Side-chain substitutions in a minibinder against a fungal DUF423 domain-containing protein

The site on this fungal DUF423 domain-containing protein posed a problem of mixed chemistry. Its helices presented a largely nonpolar surface, on which glycine and alanine lay beside bulky aliphatic side chains and a tryptophan, with basic and amide side chains nearby. A binder had to cover this uneven surface while accommodating the polar groups. All structures and changes in binding described here came from computation, and none was measured.

Target sequence: MIASSSANLFWRVGSLLGATGVVCGAFGAHGLKKMLLKDPDSQKLIESWKTASQYQIGHAMVLLATSIRMRQVPNASSLAGWLFVTGIVGFSGSIYCLVMDRKKRISKVLGPVTPIGGMFLIAGWAALAFM

Starting binder, 83 residues: DIIFHLLQLIQPLILLKVAKEVSPKDRPIIDAIAIYNVLQAIANFIDDQIKDADEEAEKNGDEDAKEMADALREIRSQPVFPQ

The two are predicted to dock like this:
């Protein structure tokens, strides 16, 4: 089998997003609580961060599954992989930024990015299901 | 809320379909990812139940809700669950 360059890319990106997701999750469990100690919304923000890291790690694993599936399909489409990458960055990335935005400087811009990222993740699952 | 958690189980079903469509050497990898997704969905459901029980205990002084939350925390702390 000649491996698709896209399948190799998603394997590497999935591995990277998995590793950084674990780092972000560890920070959320320990460092973030200290940072937000006096913030009246700290519990809500910590929960949002946890969701973001869980989604990142989970969909990073799905990127690995997507890579494996693409190697078994002749001329496999890379659509699912790009939907997941864009969705992870949009969903989890926007949440990380919004949690860190204590002065609400970018929340109007990034607020809508989170649900749009979620839509990309859903589309990724649909594309994977029909691959 | 429980409907939302049940819908999260569609994702492992998609992965199980994918597992049937890859070579036998790759199936255990896809199955492991599917199992992770199921365990994460269960963990999220338990977390929501803990949140609901804590709110009931605080709001109503319900000692049964407090005991439920503590029991759920013990279950949730088990290492089988993802974060």
């Amino acid at each position: 089998m000649i491996a698709s360059s896209s399948a190799n890319l998603f394997w590497r990106v999935g591995s990277l997003l998995g590793a950084t997701g674990v780092v972000c999750g560890a920070f959320g469990a320990h460092g973030l609580k200290k940072m937000l100690l006096k913030d009246p919304d700290s519990q809500k923000l910590i929960e949002s961060w946890k969701t973001a890291s869980q989604y990142q790690i989970g969909h990073a694993m799905v990127l690995l599954a997507t890579s494996i599936r693409m190697r078994q399909v002749p001329n496999a489409s890379s659509l699912a992989g790009w939907l997941f990458v864009t969705g992870i960055v949009g969903f989890s990335g926007s949440i990380y930024c919004l949690v860190m935005d204590r002065k609400k400087r970018i929340s109007k811009v990034l607020g809508p990015v989170t649900p749009i990222g979620g839509m990309f993740l859903i589309a990724g699952w649909a594309a994977l299901a029909f691959m | 809320d429980i409907i939302f958690h049940l819908l999260q189980l569609i994702q492992p079903l998609i992965l199980l379909k994918v597992a049937k469509e890859v070579s036998p050497k790759d199936r255990p990898i896809i199955d492991a990812i599917a199992i992770y997704n199921v365990l994460q969905a269960i963990a999220n459901f338990i977390d929501d139940q803990i949140k609901d029980a804590d709110e009931e205990a605080e709001k109503n002084g319900d000692e049964d809700a407090k005991e439920m939350a503590d029991a759920l925390r013990e279950i949730r702390s088990q290492p089988v669950f993802p974060q």

In the starting model, the binder's first helix lay against target R69, W125, L128 and A129. Binder V22, in the following loop, touched target I68, R69 and Q72, and the second helix ran along target I68, A65, M61, Q54 and K50. Every substitution was made in the binder, and each trial was built on and compared with the best design so far.

Trial 1. Q11->P/D31->E was predicted to boost binding. Binder position 11, in the first helix, packed against target W125 both as glutamine and as proline, while position 31, in the second helix, made no stable target contact in either form. Elsewhere, binder Q40 lost its packing on target Q54, and binder D47 lost its salt bridge to target K50. A nonpolar proline ring may suit a tryptophan neighbor better than an amide does, but the contacts did not explain the gain. Both substitutions were carried forward.

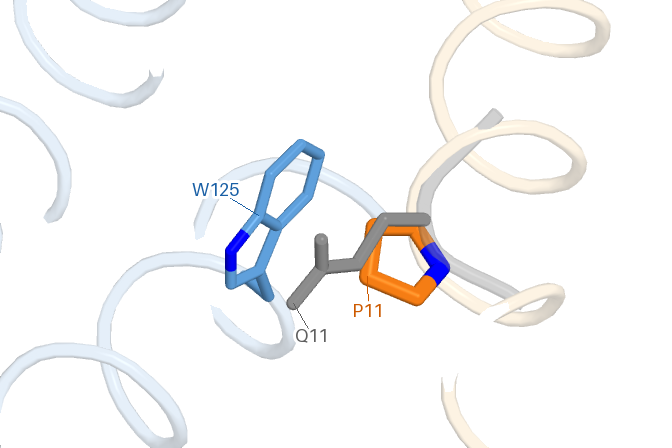
Q11->P beside target W125, with the old side chain in gray, the new one in orange and the target in blue. Only one of the repeated predictions is pictured each time, with dashes for its possible hydrogen bonds; the text counts only contacts that most of the models share.

Trial 2. With I14->M/I29->V, the binder was predicted to bind far more weakly. Binder I14, in the first helix, had rested on the nonpolar patch around target W125 and A129, and I29, in the second, had rested on target I68. The variant could not be placed reliably, so its contacts were unknown. A more flexible side chain at 14 or a shorter one at 29 might have loosened the packing. Neither was kept.

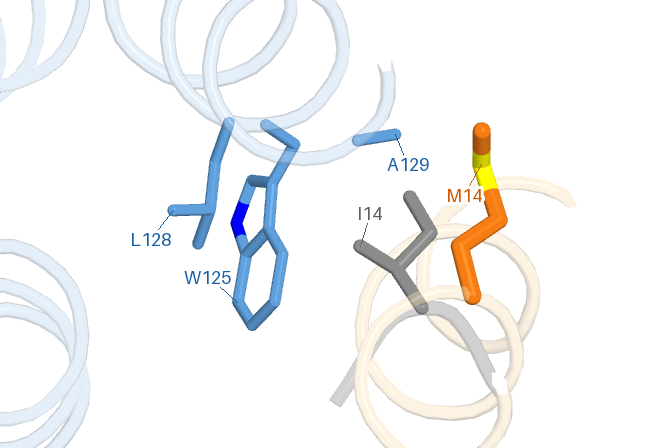
I14->M with target W125, L128 and A129.

Trial 3. P11->Y/K17->F was predicted to diminish binding sharply. In the first helix, binder P11 had packed on target W125, and K17 had formed a hydrogen bond to the backbone of target A129. No dependable model of the complex emerged. Phenylalanine has no side-chain donor to replace that of lysine, and tyrosine needs much more room than proline, so either could have contributed. The pair was discarded.

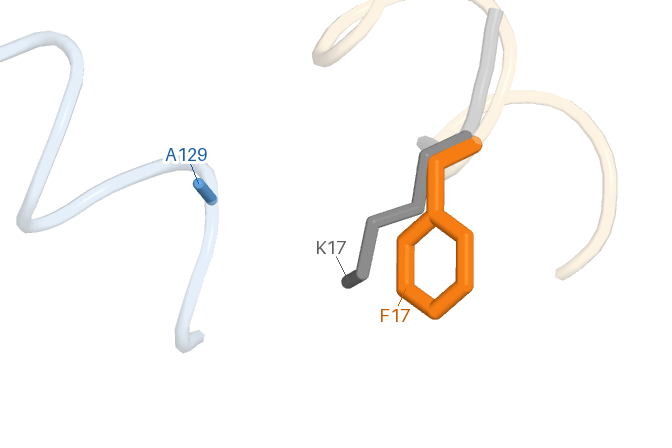
K17->F near target A129, with the variant overlaid on the earlier design's pose.

Trial 4. N37->F/Q40->R, both in the second helix, was predicted to make the binder bind more tightly. Binder N37 had only grazed target W125, whereas F37 packed against target G58, V62 and W125. Binder Q40 had scarcely reached target Q54, whereas R40 packed against it and formed a hydrogen bond. Glycine leaves an opening on a helix surface, and the phenyl ring plausibly filled it, while the longer arginine reached a polar partner. This trial alone could not divide the credit. The variant became the best design so far.

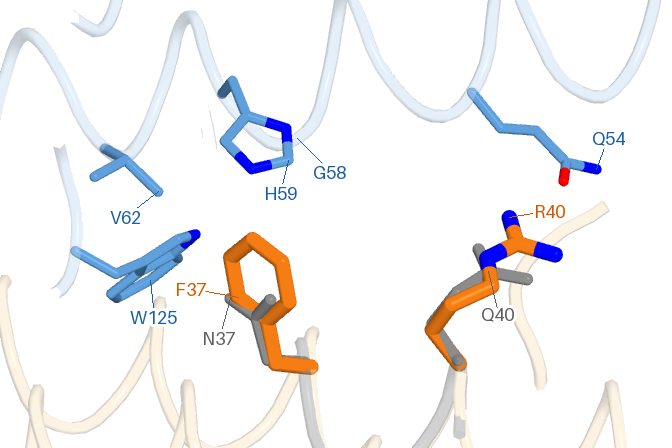
N37->F/Q40->R with target Q54, G58, H59, V62 and W125.

Trial 5. L15->F/R40->L was predicted to diminish binding greatly. Binder L15, in the first helix, had packed on target W125, and R40 had hydrogen-bonded to target Q54. The variant's position on the target was uncertain. Leucine at 40 could not supply that bond, and a rigid ring at 15 may have crowded the tryptophan. Both were dropped.

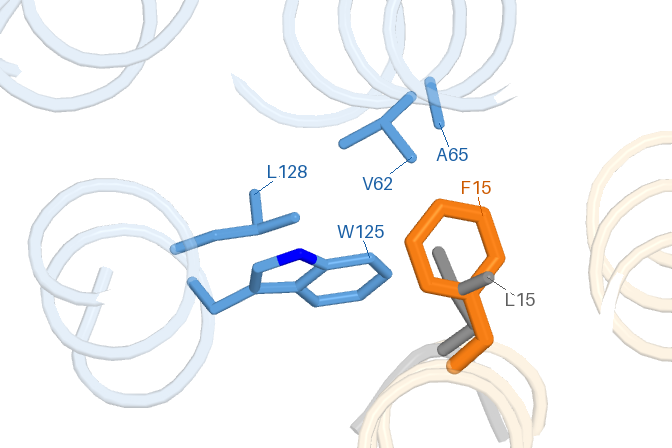
L15->F among target V62, A65, W125 and L128.

Trial 6. The V22->E/I30->V variant was predicted to bind much more weakly. Binder V22 had nestled from its loop against target I68, R69 and Q72, and I30, in the second helix, had covered target A65 and I68. No reliable arrangement was found for the variant. Although glutamate might seem a natural partner for target R69, it would also bring a charge next to I68, which may have been costly. The best design so far was unchanged.

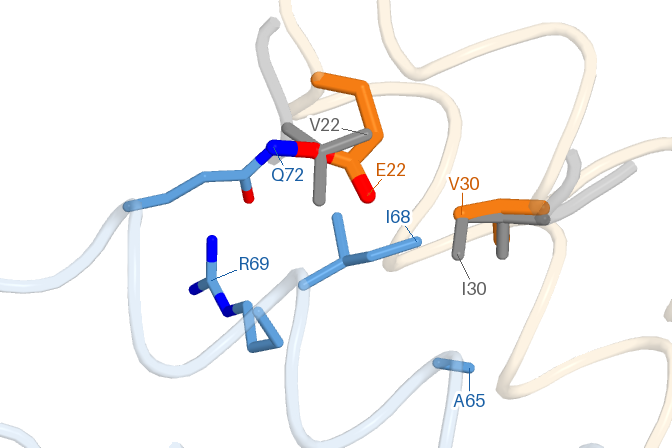
V22->E/I30->V with target A65, I68, R69 and Q72.

Trial 7. For V18->Y/Q83->E, binding was predicted to be far weaker. Binder Y18 retained the valine's packing on target R69 and L128 and added hydrogen bonds to the backbone of target L128 and A129. However, binder E21 and V22 both lost their packing on R69, and the backbone hydrogen bond of E21 moved from target R69 to Q72. The binder's terminal residue, 83, only brushed target K50 and Q54 in either form. The large ring may have displaced its neighbors at a cost that its new bonds did not repay. The variant was set aside.

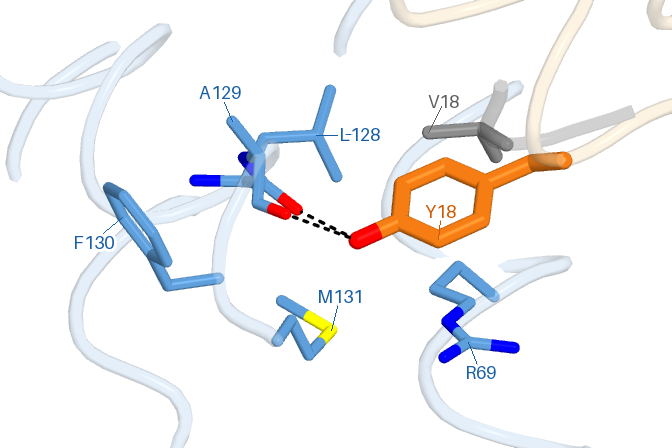
V18->Y with target R69, L128, A129, F130 and M131.

Trial 8. F37->H/R40->Q was predicted to leave binding about the same. Binder H37 still packed on target G58 but no longer on V62 or W125, and Q40 gave up the hydrogen bond to target Q54, which it now hardly touched. The variant differed from the trial 1 design only in having histidine for asparagine at 37, yet it roughly matched the trial 4 design. This suggested that a ring over G58 mattered more than arginine at 40. F37 and R40 were retained.

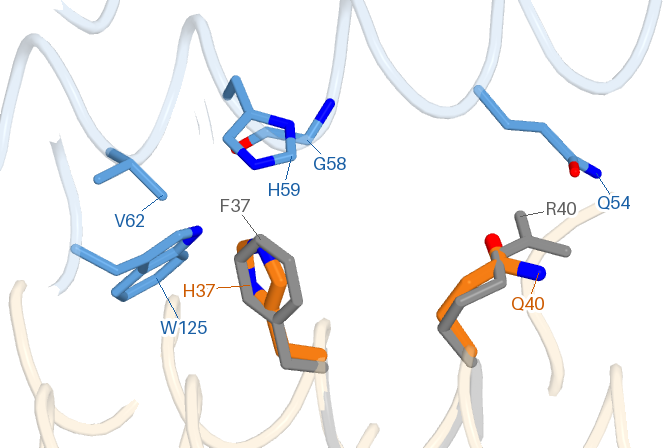
F37->H/R40->Q with target Q54, G58, H59, V62 and W125.

Trial 9. E21->H/D26->L was predicted to diminish binding severely. Binder E21, late in the first helix, had engaged target R69 through packing, a backbone hydrogen bond and a salt bridge, and D26, in the second helix, had leaned on target I68. The variant adopted a different pose in which neither new residue held a stable target contact. Removing these acidic side chains may have disturbed that end of the interface, although their effects were not separable. Neither substitution was adopted.

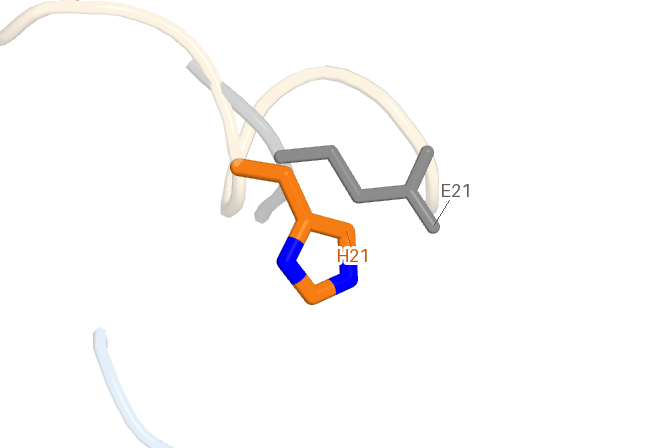
E21->H, with the earlier binder overlaid on the variant's pose and no target residue near enough to be drawn.

Trial 10. V18->Q/E21->N was predicted to have little effect on binding. Binder Q18 still packed on target R69 and L128, and it added hydrogen bonds to R69 and to the backbone of target L128 and A129. Binder N21 kept the packing and backbone hydrogen bond with R69 but lost the salt bridge. That bridge therefore appeared dispensable here, perhaps because the glutamine's bonds compensated. The pair was not carried forward.

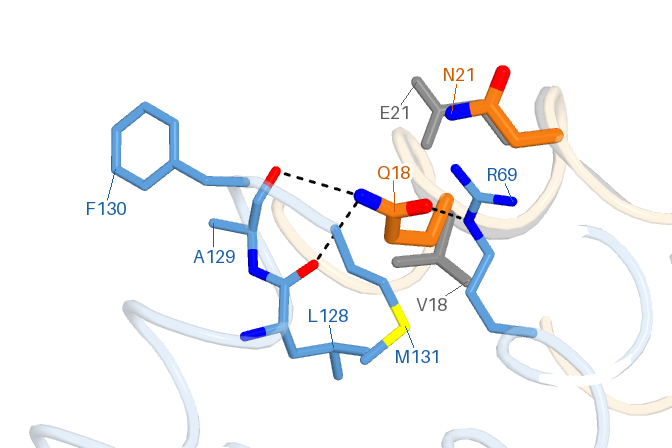
V18->Q/E21->N with target R69, L128, A129, F130 and M131.

Trial 11. The V18->Q/I30->V variant was predicted to bind about as tightly as the best design so far. Binder Q18 made the same contacts as in trial 10, and V30 preserved the isoleucine's packing on target A65 and I68. Binder K17 lost its hydrogen bond to target A129, and E21 lost its backbone hydrogen bond and salt bridge with target R69, so polar contacts were in effect exchanged. The tolerance of V30 here pointed to V22->E as the likelier cause of the loss in trial 6. The variant was not retained.

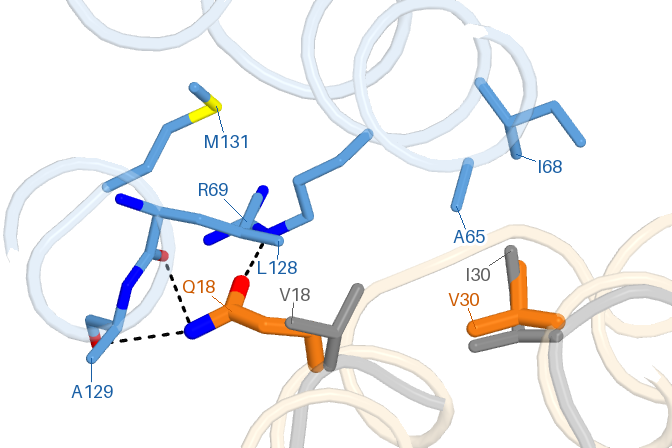
V18->Q/I30->V with target A65, I68, R69, L128, A129 and M131.

Trial 12. V22->H/R40->Q was predicted to diminish binding by a wide margin. The variant could not be positioned with confidence, leaving no evidence that H22 replaced the valine's packing on target I68, R69 and Q72. Glutamine at binder position 40 had been tolerated in trial 8, which made histidine the stronger suspect. Together with trial 6, this suggested that position 22 was poorly suited to larger, polar side chains. Both substitutions were rejected.

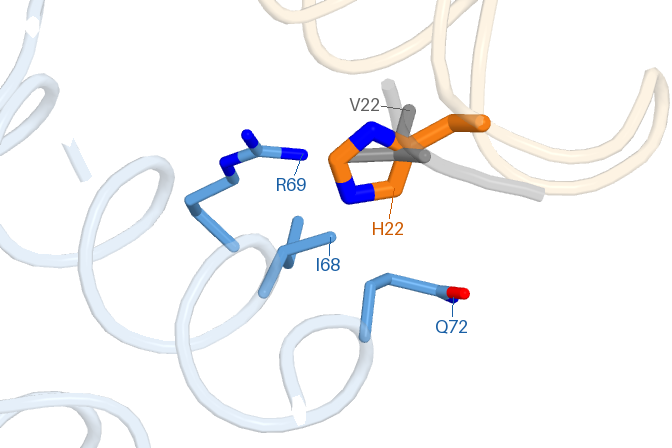
V22->H with target I68, R69 and Q72.

Trial 13. With D26->S/F37->V, the binder was predicted to bind far more weakly. Binder D26 had contacted target I68, and F37 had spanned target G58, V62 and W125. The modelled complex was too uncertain to yield new contacts. Valine is nonpolar but probably lacked the reach of a phenylalanine or histidine ring, and the shorter serine at 26 may also have contributed. The pair was not kept.

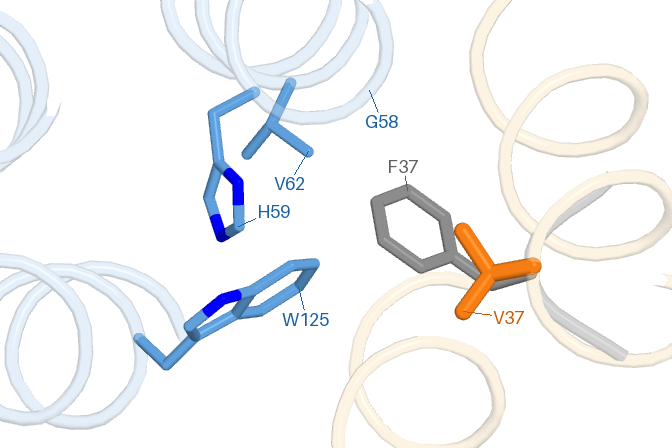
F37->V near target G58, H59, V62 and W125, with the variant overlaid on the earlier design's pose.

Trial 14. V18->A/Y36->H was predicted to diminish binding substantially. Binder V18 had packed on target R69 and L128, and Y36, in the second helix, on target M61. The binder took up another pose, with neither A18 nor H36 in lasting contact with the target. Shrinking a packing residue on each helix may have removed too much support for the original arrangement. The best design so far stood.

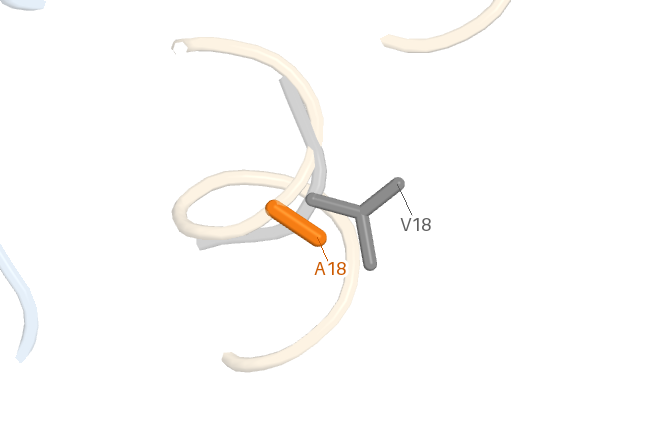
V18->A, with the earlier binder overlaid on the variant's pose and no target residue within drawing range.

Trial 15. The I30->W/I33->F variant was predicted to bind much more weakly. In the second helix, binder I30 had lain on target A65 and I68, and I33 on target M61. No trustworthy pose was obtained. Since valine had been tolerated at 30, added bulk was a plausible cause, as the rings may not have fitted between closely packed helices. Both were discarded.

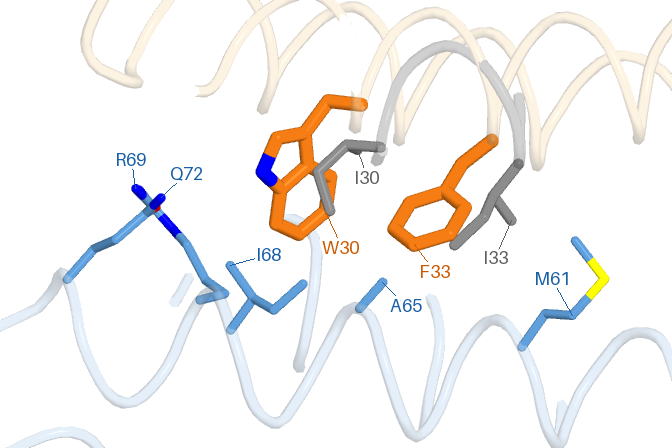
I30->W/I33->F with target M61, A65, I68, R69 and Q72.

Trial 16. L15->V/F37->S was predicted to diminish binding heavily. Binder L15 and F37 had both packed on target W125, from different helices, and F37 had also covered target G58 and V62. The variant's placement remained unresolved. Shortening both side chains probably left the tryptophan poorly covered, but their separate contributions were unknown. Neither was carried forward.

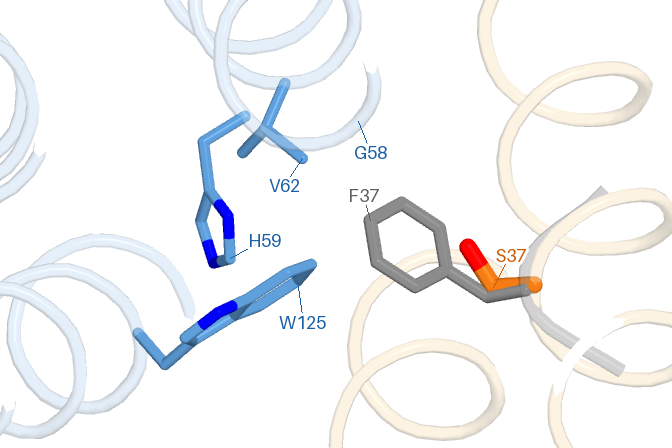
F37->S near target G58, H59, V62 and W125, with the variant overlaid on the earlier design's pose.

Trial 17. L15->T/V18->I was predicted to diminish binding. Binder T15 made only glancing contact with target W125, whereas I18 maintained packing on target R69 and L128. Binder E21 lost its backbone hydrogen bond to R69, V22 lost its packing on target I68 and R69, and binder K17 came close to the like-charged R69. Reduced cover of the tryptophan, or a shift of the helix around the larger isoleucine, could have accounted for the loss. The variant was not adopted.

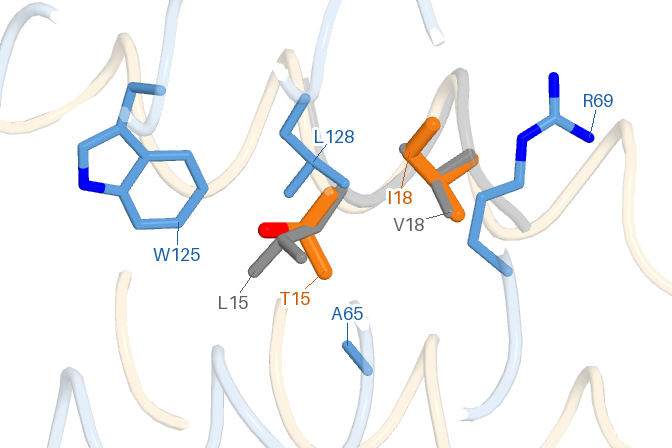
L15->T/V18->I with target A65, R69, W125 and L128.

The best design overall was that of trial 4, which carried Q11->P/D31->E/N37->F/Q40->R. It was predicted to bind far more tightly than the starting binder, and its interface was modelled with confidence.

Final binder: DIIFHLLQLIPPLILLKVAKEVSPKDRPIIEAIAIYFVLRAIANFIDDQIKDADEEAEKNGDEDAKEMADALREIRSQPVFPQ

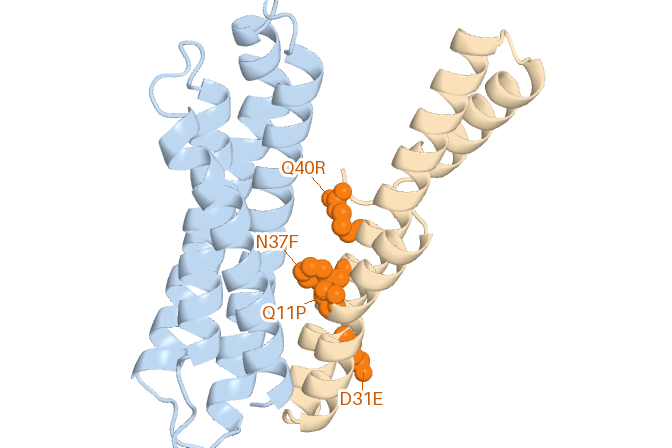
The whole final complex, with the target in pale blue, the binder in pale orange and the side chains that differ from the start as orange spheres.

Because substitutions came in pairs, the preferences at single positions remained inferences. The predictions favored nonpolar cover of target W125 and its surroundings by binder P11, I14 and L15, together with a ring at binder position 37 over target G58, either phenylalanine or histidine. Along target M61, A65, I68 and R69, they favored aliphatic side chains at binder positions 22, 29, 30 and 33, with Y36 against M61. Binder position 18 accepted valine or glutamine against target R69 and L128, whereas variants with tyrosine, alanine or isoleucine there fared worse.

Among the polar contacts, those of binder K17 with target A129, E21 with target R69 and R40 with target Q54 were present in the final model, but each could be lost in some variant with little predicted change. The predictions disfavored variants with larger polar residues at binder position 22, bulky rings at 30 and 33, replacements for L15 or D26, or valine or serine at 37. Overall, they favored a close fit to the nonpolar surface, and additional hydrogen bonds alone did not bring tighter predicted binding.